# A nanobody against a secreted Streptomyces protein

How does one small binder meet a surface that is oily in some places and charged in others? That was the problem posed by this site on a secreted protein or lipoprotein from Streptomyces, where a helix bearing valine, tyrosines and lysines lay near a strand and several loops of mixed charge. Every structure and verdict on binding here was computed, and none was measured.

The target sequence, possibly a single domain, was: MTVAHPLRTGRRRHRLRGTAGAVALLAATALLAGCSSSDDSKTASSASPSPTASATPSPDPSQEATDEILAVYRGMWKETAKIYGSGSFKGTELTKYAGDKALAKVRVAAIYYQDNDLVVKGEPKLSPKVTALSIGTDPKTATVVDCVDSTNFVPENKKTGKKSELEGDNRRHTQTSKVQWTGRQWLIIDSTIDKDSTC

The starting nanobody was: EVQLQESGGGLVQAGGSLRLSCAASGRTPSIIYMGWFRQAPGKEREFVAEIWLRLKATYYADSVKGRFTISRDNAKNTVYLQMNSLKPEDTAVYYCAADVIVPLIEEYWGQGTQVTVSS

Predicted structure:
Amino acid sequence: MTVAHPLRTGRRRHRLRGTAGAVALLAATALLAGCSSSDDSKTASSASPSPTASATPSPDPSQEATDEILAVYRGMWKETAKIYGSGSFKGTELTKYAGDKALAKVRVAAIYYQDNDLVVKGEPKLSPKVTALSIGTDPKTATVVDCVDSTNFVPENKKTGKKSELEGDNRRHTQTSKVQWTGRQWLIIDSTIDKDSTC
Amino acid sequence: EVQLQESGGGLVQAGGSLRLSCAASGRTPSIIYMGWFRQAPGKEREFVAEIWLRLKATYYADSVKGRFTISRDNAKNTVYLQMNSLKPEDTAVYYCAADVIVPLIEEYWGQGTQVTVSS
């Protein structure tokens, strides 16, 4: 069973909640970028690095990252809606979009729905924006803030089709998601909804 | 919908022990996660310990492993944080948090309880 066990991803979760500002010190460490060492008999490599990092086909790395992150965020919701609607992870690709606490939350919510004979049909309406992006750090990180409208994303009894009665008169709430670069892809690693928000 | 009430904070000498409680009320069957966080003056809130209720899994920050234990009384909808071998650097306001499914997962916080560890 090689499913990422929530316990292991849970260890990373404590970093997300506690470290929001702690690691500004990125440091210094990386900094040998200009270190031209050659074990050559003559050394004085005269090259100052040309900082004209070649503009890749995308002229703005921050915009490219933003677009990718928003696609990952929407992909996470698409896969989540499949899982909540079917009661099963079969044929879904949630792990392409979510990890750590975000993945664990979907897994536990699906268990809750299954235990209560519920499914959630439909999809929420999304309006996400990237509100913070740190691509010069290790790991690279981002924050997505979304006004998630769950008005038509309502649990219903699997056997009778009766829709759950939901509390509150407004089903639009702010969701904040933490995003992290794994070395090869962006993943949503945690998401929280401010129950007292309206948007 | 869900309310969280912390208790058990106070003043204790270094090396002492305290037990914090977080009592949940309201729609408690929908709670899937409970955790403890702390915030010292001038610092960011940091993770301390958590329990995943349906998975029966617990996790701890490195700074408290071996000294703190989180547990749950299923009958009372209450989680506890047993804090042993307390140090002055454990001084903080301790907050309880819960994740609740409605139908999306929403985060709830208590008001906090002060823990002060004197030298």

Numbering ran sequentially along each chain, with no antibody scheme. Each variant was made from the best design so far, the parent, and compared with it. At the start, the binder's CDR1 and CDR2 loops lay mainly along the helix, while CDR3 reached from the helix to the strand and loops.

## Along the helix

With aspartate in place of the binder's Leu55, the design was far less likely to bind, by the model. This CDR2 leucine had rested against the target's Val108, and the variant had no reliable pose to inspect. A charge beside that nonpolar side chain was plausibly costly.

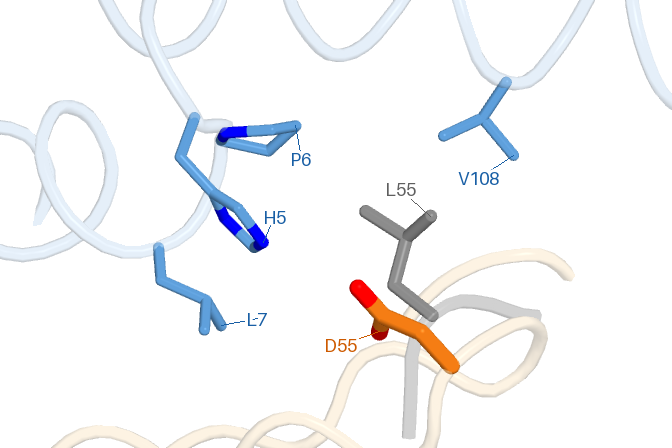
Aspartate in place of Leu55, laid onto the parent's pose near target Pro6 and Val108, with the old side chain gray, the new one orange and target residues blue. Only one of the repeated predictions is pictured each time, with dashes for its possible hydrogen bonds; the description keeps to bonds found in a majority of the models.

Glutamate in place of Asp99, in CDR3, left the predicted chance of binding about the same. Either acid formed a salt bridge with the target's Lys105. The pose shifted, but the longer side chain brought no evident advantage, and the parent was kept.

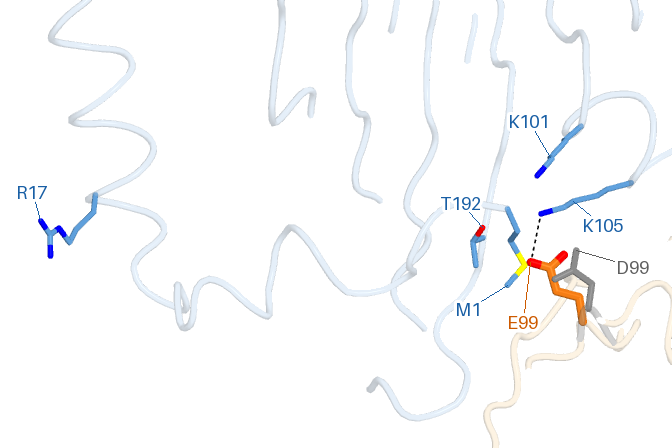
Glutamate in place of Asp99, with target Lys101, Lys105 and Thr192.

Asparagine in place of Ile32, in CDR1, made binding far less likely in the model. The isoleucine had also leaned on the target's Val108, and no dependable pose emerged without it. A polar amide was presumably a poor substitute for hydrocarbon there.

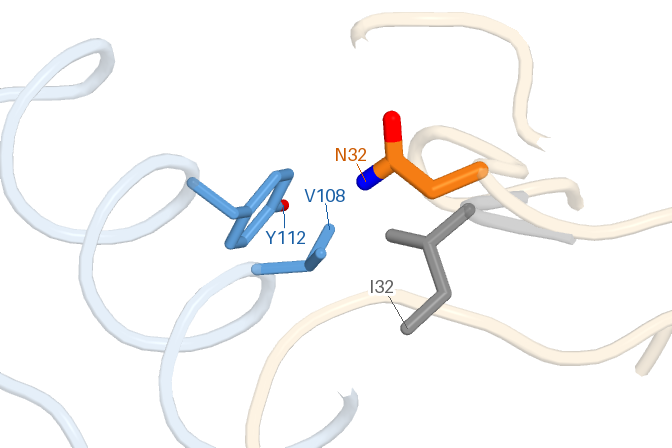
Asparagine in place of Ile32, laid onto the parent's pose beside target Val108 and Tyr112.

## The strand and the surrounding loops

Arginine in place of Glu107, in CDR3, gave a design far more likely to bind, by the model. The glutamate had touched the target's Thr192 and paired backbone to backbone with its Ile193. In a shifted pose, arginine kept these contacts and extended the pairing to target Lys195. That may have outweighed the drawback of bringing a positive charge near target Lys105. This variant became the parent.

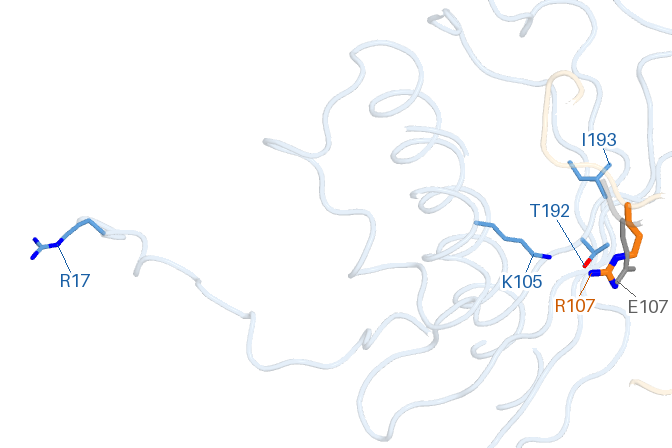
Arginine in place of Glu107, with target Lys105, Thr192 and Ile193.

Serine in place of Thr58 made no real difference to predicted binding. Neither side chain at this CDR2 position held a steady contact with the target, and although the pose moved, the replacement was not adopted.

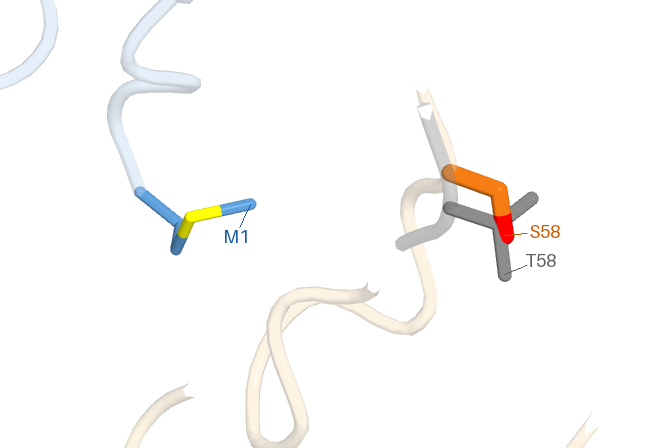
Serine in place of Thr58, with target Met1.

When proline stood in place of Val102, the model rated binding more likely. The CDR3 valine had only grazed the target's Glu167 and Arg171, whereas proline settled against its Tyr112. Proline suits an aromatic face and restricts the backbone, and either property could have helped. It was carried forward.

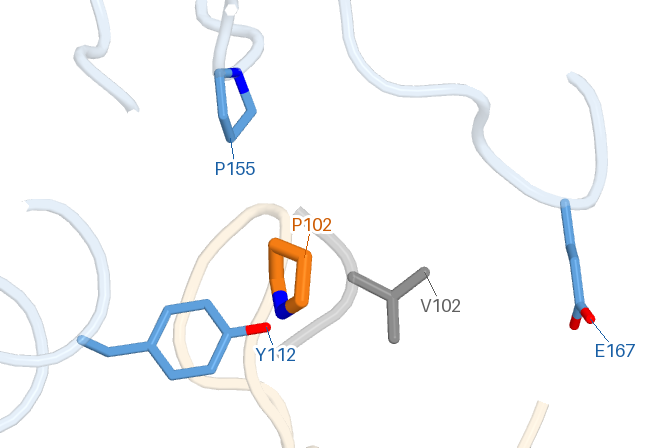
Proline in place of Val102, with target Tyr112, Pro155 and Glu167.

## Across the binding face

The next variant combined arginine in place of Ser30, phenylalanine in place of Tyr33, isoleucine in place of Ala57 and tyrosine in place of Asp99. It was more likely to bind, by the model. In CDR1, Arg30 lay against the target's Tyr112, which serine had by then only brushed. Phe33 covered target Lys105 and Val108, where tyrosine had lacked a steady contact. Ile57, like the alanine before it, had no lasting contact.

Tyr99 gave up the salt bridge to target Lys105 and met target Thr192 instead. Meanwhile the binder's Arg107 moved clear of that lysine and formed a salt bridge with target Asp194, to which framework Trp109 also hydrogen-bonded. No single replacement could take the credit, and all four passed into the new parent.

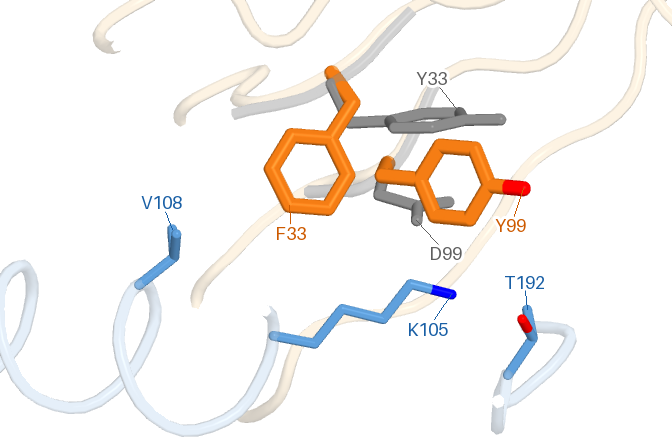
Tyrosine in place of Asp99 and phenylalanine in place of Tyr33, with target Lys105, Val108 and Thr192.

Another combination put tyrosine in place of Arg27, glutamine in place of Glu50, phenylalanine in place of Tyr59 and lysine in place of Pro103. The model judged it far less likely to bind and found no trustworthy pose. In the parent, Arg27 had formed a salt bridge with target Glu167, Glu50 and Tyr59 had engaged target Lys101, and Pro103 had nestled against target Pro155, Leu166 and Arg171. Removing charge partners or putting lysine in a largely nonpolar spot could each have hurt.

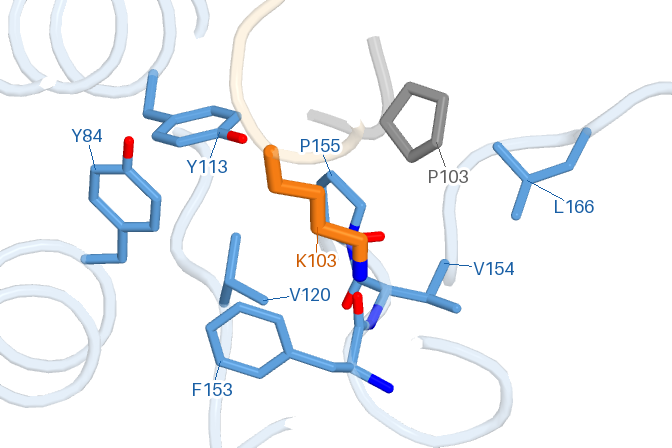
Lysine in place of Pro103, laid onto the parent's pose among target Tyr113, Phe153, Pro155 and Leu166.

Tyrosine in place of Glu50, on its own, also left the design far less likely to bind, by the model. The CDR2 glutamate's salt bridge to target Lys101 vanished, and tyrosine found no steady partner. The pose shifted and CDR1 lost contacts with the helix, suggesting that the charge pair had helped to position the binder.

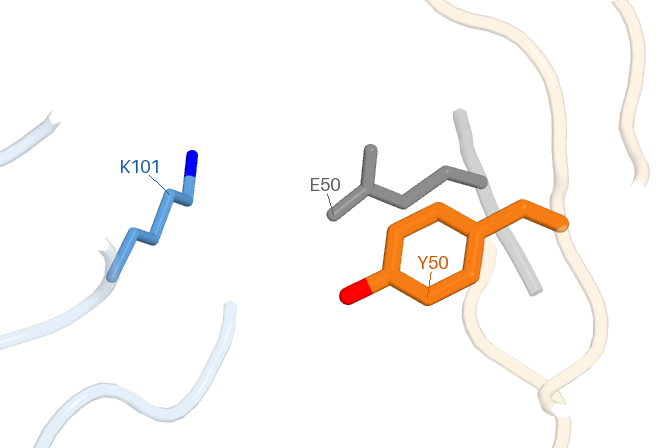
Tyrosine in place of Glu50, with target Lys101.

## CDR3 and its neighbours

With isoleucine in place of Pro103, the predicted chance of binding fell. The backbone hydrogen bond to target Tyr113 survived, as did contact with its Leu166 and Arg171. Contact with target Pro155 did not, and the binder's neighbouring Leu104 exchanged target Tyr84 for Trp77. Proline's shape apparently offered something that hydrophobicity alone could not.

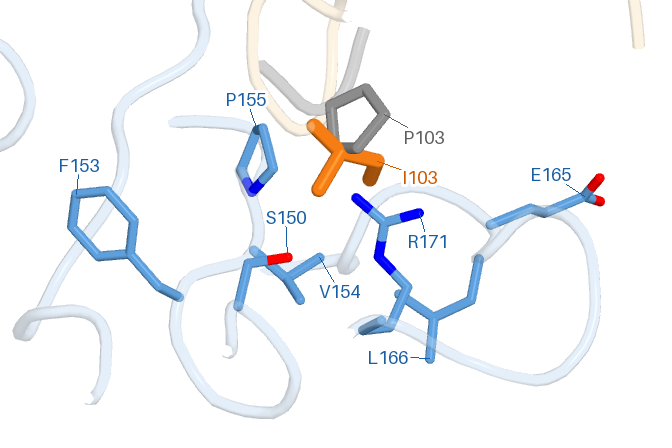
Isoleucine in place of Pro103, with target Pro155, Leu166 and Arg171.

Aspartate in place of Phe33, serine in place of Thr58, phenylalanine in place of Pro103 and leucine in place of Tyr108 together made binding far less likely, by the model. Asp33 lost the ring's hold on target Lys105 and Val108, while Phe103 reached target Glu167 but left Pro155 and Arg171. Leu108 still touched target Lys195, and Ser58 still had no steady contact. Positions 33 and 103 were the likelier culprits, though this variant could not separate them.

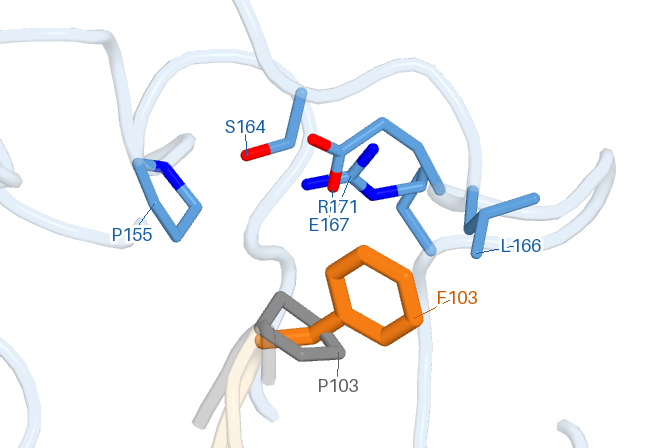
Phenylalanine in place of Pro103, with target Pro155, Leu166, Glu167 and Arg171.

Methionine in place of Arg107 was less likely to bind, according to the model. It preserved the contact with target Thr192 and the backbone pairing with Ile193 and Lys195, but it could form no salt bridge to Asp194, and the pose shifted. In this parent, then, the arginine's charge seemed to add something beyond the pairing.

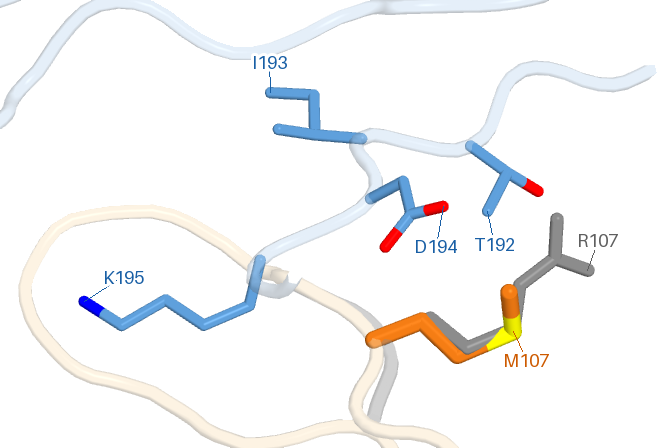
Methionine in place of Arg107, with target Thr192, Ile193, Asp194 and Lys195.

For leucine in place of Pro102, the model again found binding less likely. Leucine made a backbone hydrogen bond to target Arg171 but gave up the contact with Tyr112. The binder's Arg30 also left that tyrosine, and its Phe33 left target Val108. The new bond seemed poor compensation for these losses along the helix.

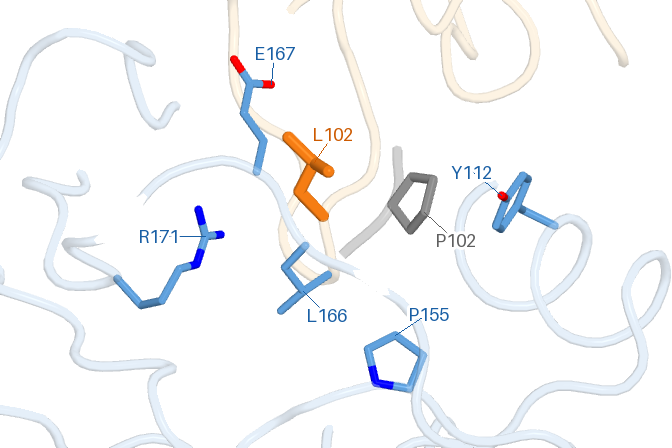
Leucine in place of Pro102, with target Tyr112, Glu167 and Arg171.

## Between the helix and the strand

Glutamine in place of Phe33 lowered the modelled likelihood of binding. The phenyl ring had spanned target Lys105 and Val108, whereas glutamine scarcely reached the lysine. A lysine's stem is hydrocarbon, so this patch probably suited a broad nonpolar ring better than a flexible amide.

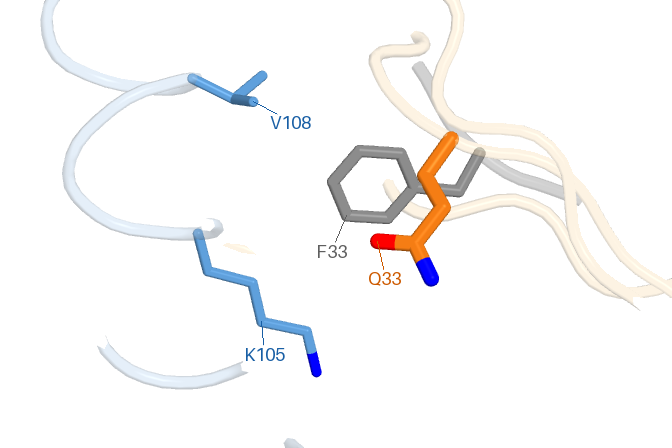
Glutamine in place of Phe33, with target Lys105 and Val108.

A variant with threonine in place of Ile32, methionine in place of Tyr99, arginine in place of Ile101 and leucine in place of Pro103 came out far less likely to bind, by the model. It yielded no credible pose. In the parent, Ile32 had only skimmed target Val108, Tyr99 had touched target Thr192, and Ile101 had fitted against target Ala109, Tyr112 and Tyr113. Forcing a charge into that last patch was a plausible cause, as was losing Pro103, but neither was isolated here.

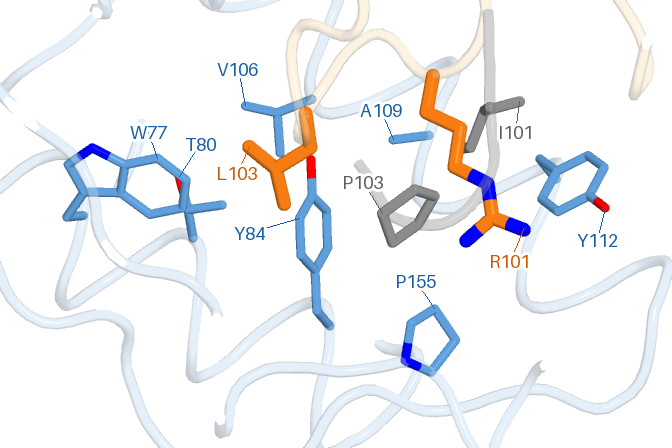
Leucine in place of Pro103 and arginine in place of Ile101, laid onto the parent's pose near target Tyr84, Ala109, Tyr112 and Pro155.

Tryptophan in place of Ile105 made the design far less likely to bind, in the model's estimate. Like isoleucine, it touched target Lys105 and Ala109, and it added contact with Val108 and backbone pairing with Ile193. But the pose shifted, the binder's Pro103 lost its hydrogen bond to target Tyr113, and CDR1 lost helix contacts. The large ring may have wedged its neighbours away.

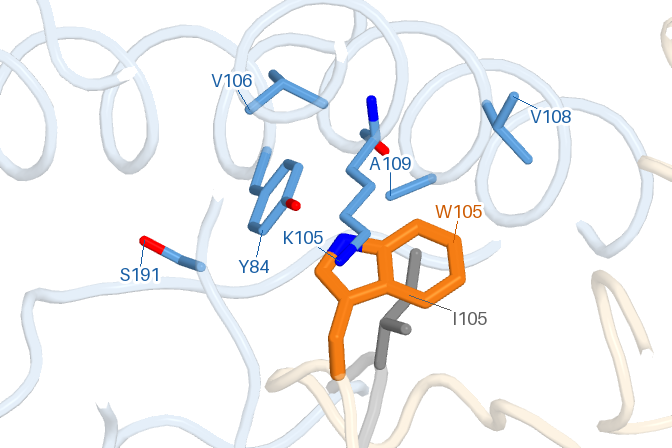
Tryptophan in place of Ile105, with target Lys105, Val108 and Ala109.

Alanine in place of Phe33, serine in place of Leu104, threonine in place of Glu106 and tyrosine in place of Arg107 were tried together, and the model found binding far less likely. Ala33 had no steady hold on the helix. Leu104 had sat among target Tyr84, Phe153 and Ile193, but serine merely brushed the isoleucine. Thr106 lost a salt bridge to target Arg171, and Tyr107 lost both the backbone pairing and the bridge to target Asp194. With so much removed, the blame could not be divided.

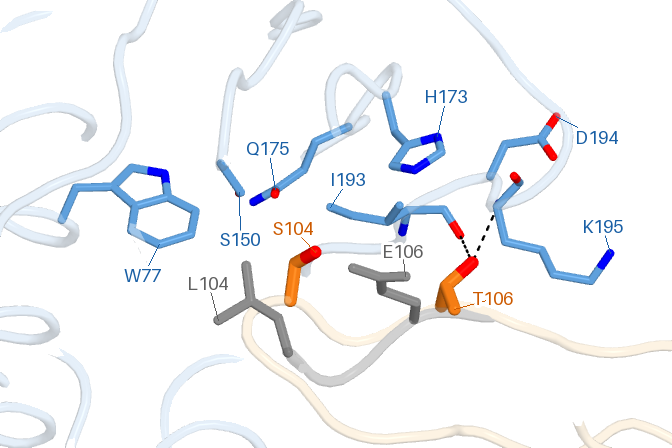
Serine in place of Leu104 and threonine in place of Glu106, with target Trp77, Ile193 and Lys195.

With methionine in place of Pro102, the design was less likely to bind, by the model. Methionine traded target Tyr112 for contact with Glu167 and a backbone hydrogen bond to Arg171. As with leucine, the binder's Arg30 and Phe33 lost helix contacts, which supported the idea that proline held this loop in a useful shape.

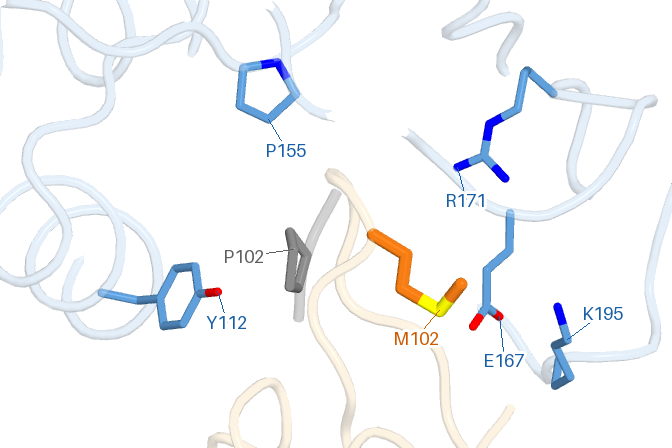
Methionine in place of Pro102, with target Tyr112, Glu167 and Arg171.

## What the site favored

The best design overall carried Arg30, Phe33, Ile57, Tyr99, Pro102 and Arg107. By the model, it was far more likely to bind than the starting nanobody, and its interface was predicted with confidence.

Its sequence was: EVQLQESGGGLVQAGGSLRLSCAASGRTPRIIFMGWFRQAPGKEREFVAEIWLRLKITYYADSVKGRFTISRDNAKNTVYLQMNSLKPEDTAVYYCAAYVIPPLIERYWGQGTQVTVSS

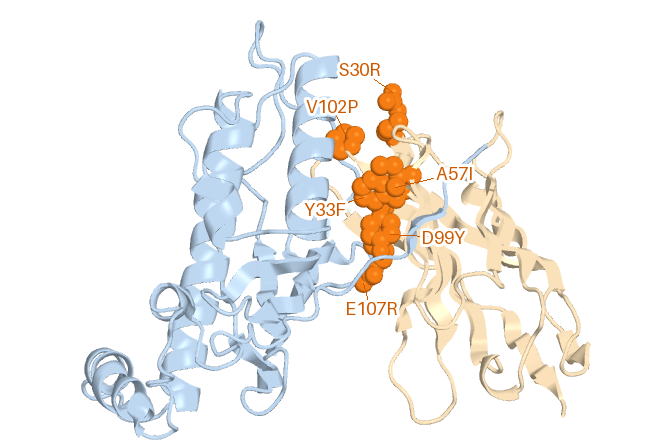
The whole final complex, with the target pale blue, the binder pale orange and the side chains that differ from the start as orange spheres.

Along the target's helix, the predictions favored nonpolar cover: phenylalanine at binder position 33 over Lys105 and Val108, and isoleucine at 105 beside Ala109. In CDR3 they preferred prolines at 102 and 103, against target Tyr112 and Pro155 respectively. The binder's Trp52, Ile101 and Leu104 supplied further packing, though none was tested alone.

Around that core, the predictions favored matched charges: an acid at binder position 50 for target Lys101, and arginine at 107, pairing with the target's strand and reaching its Asp194. They argued against polar replacements at 32, 33 and 55, tryptophan's bulk at 105, and giving up either proline, even when the newcomer made contacts of its own.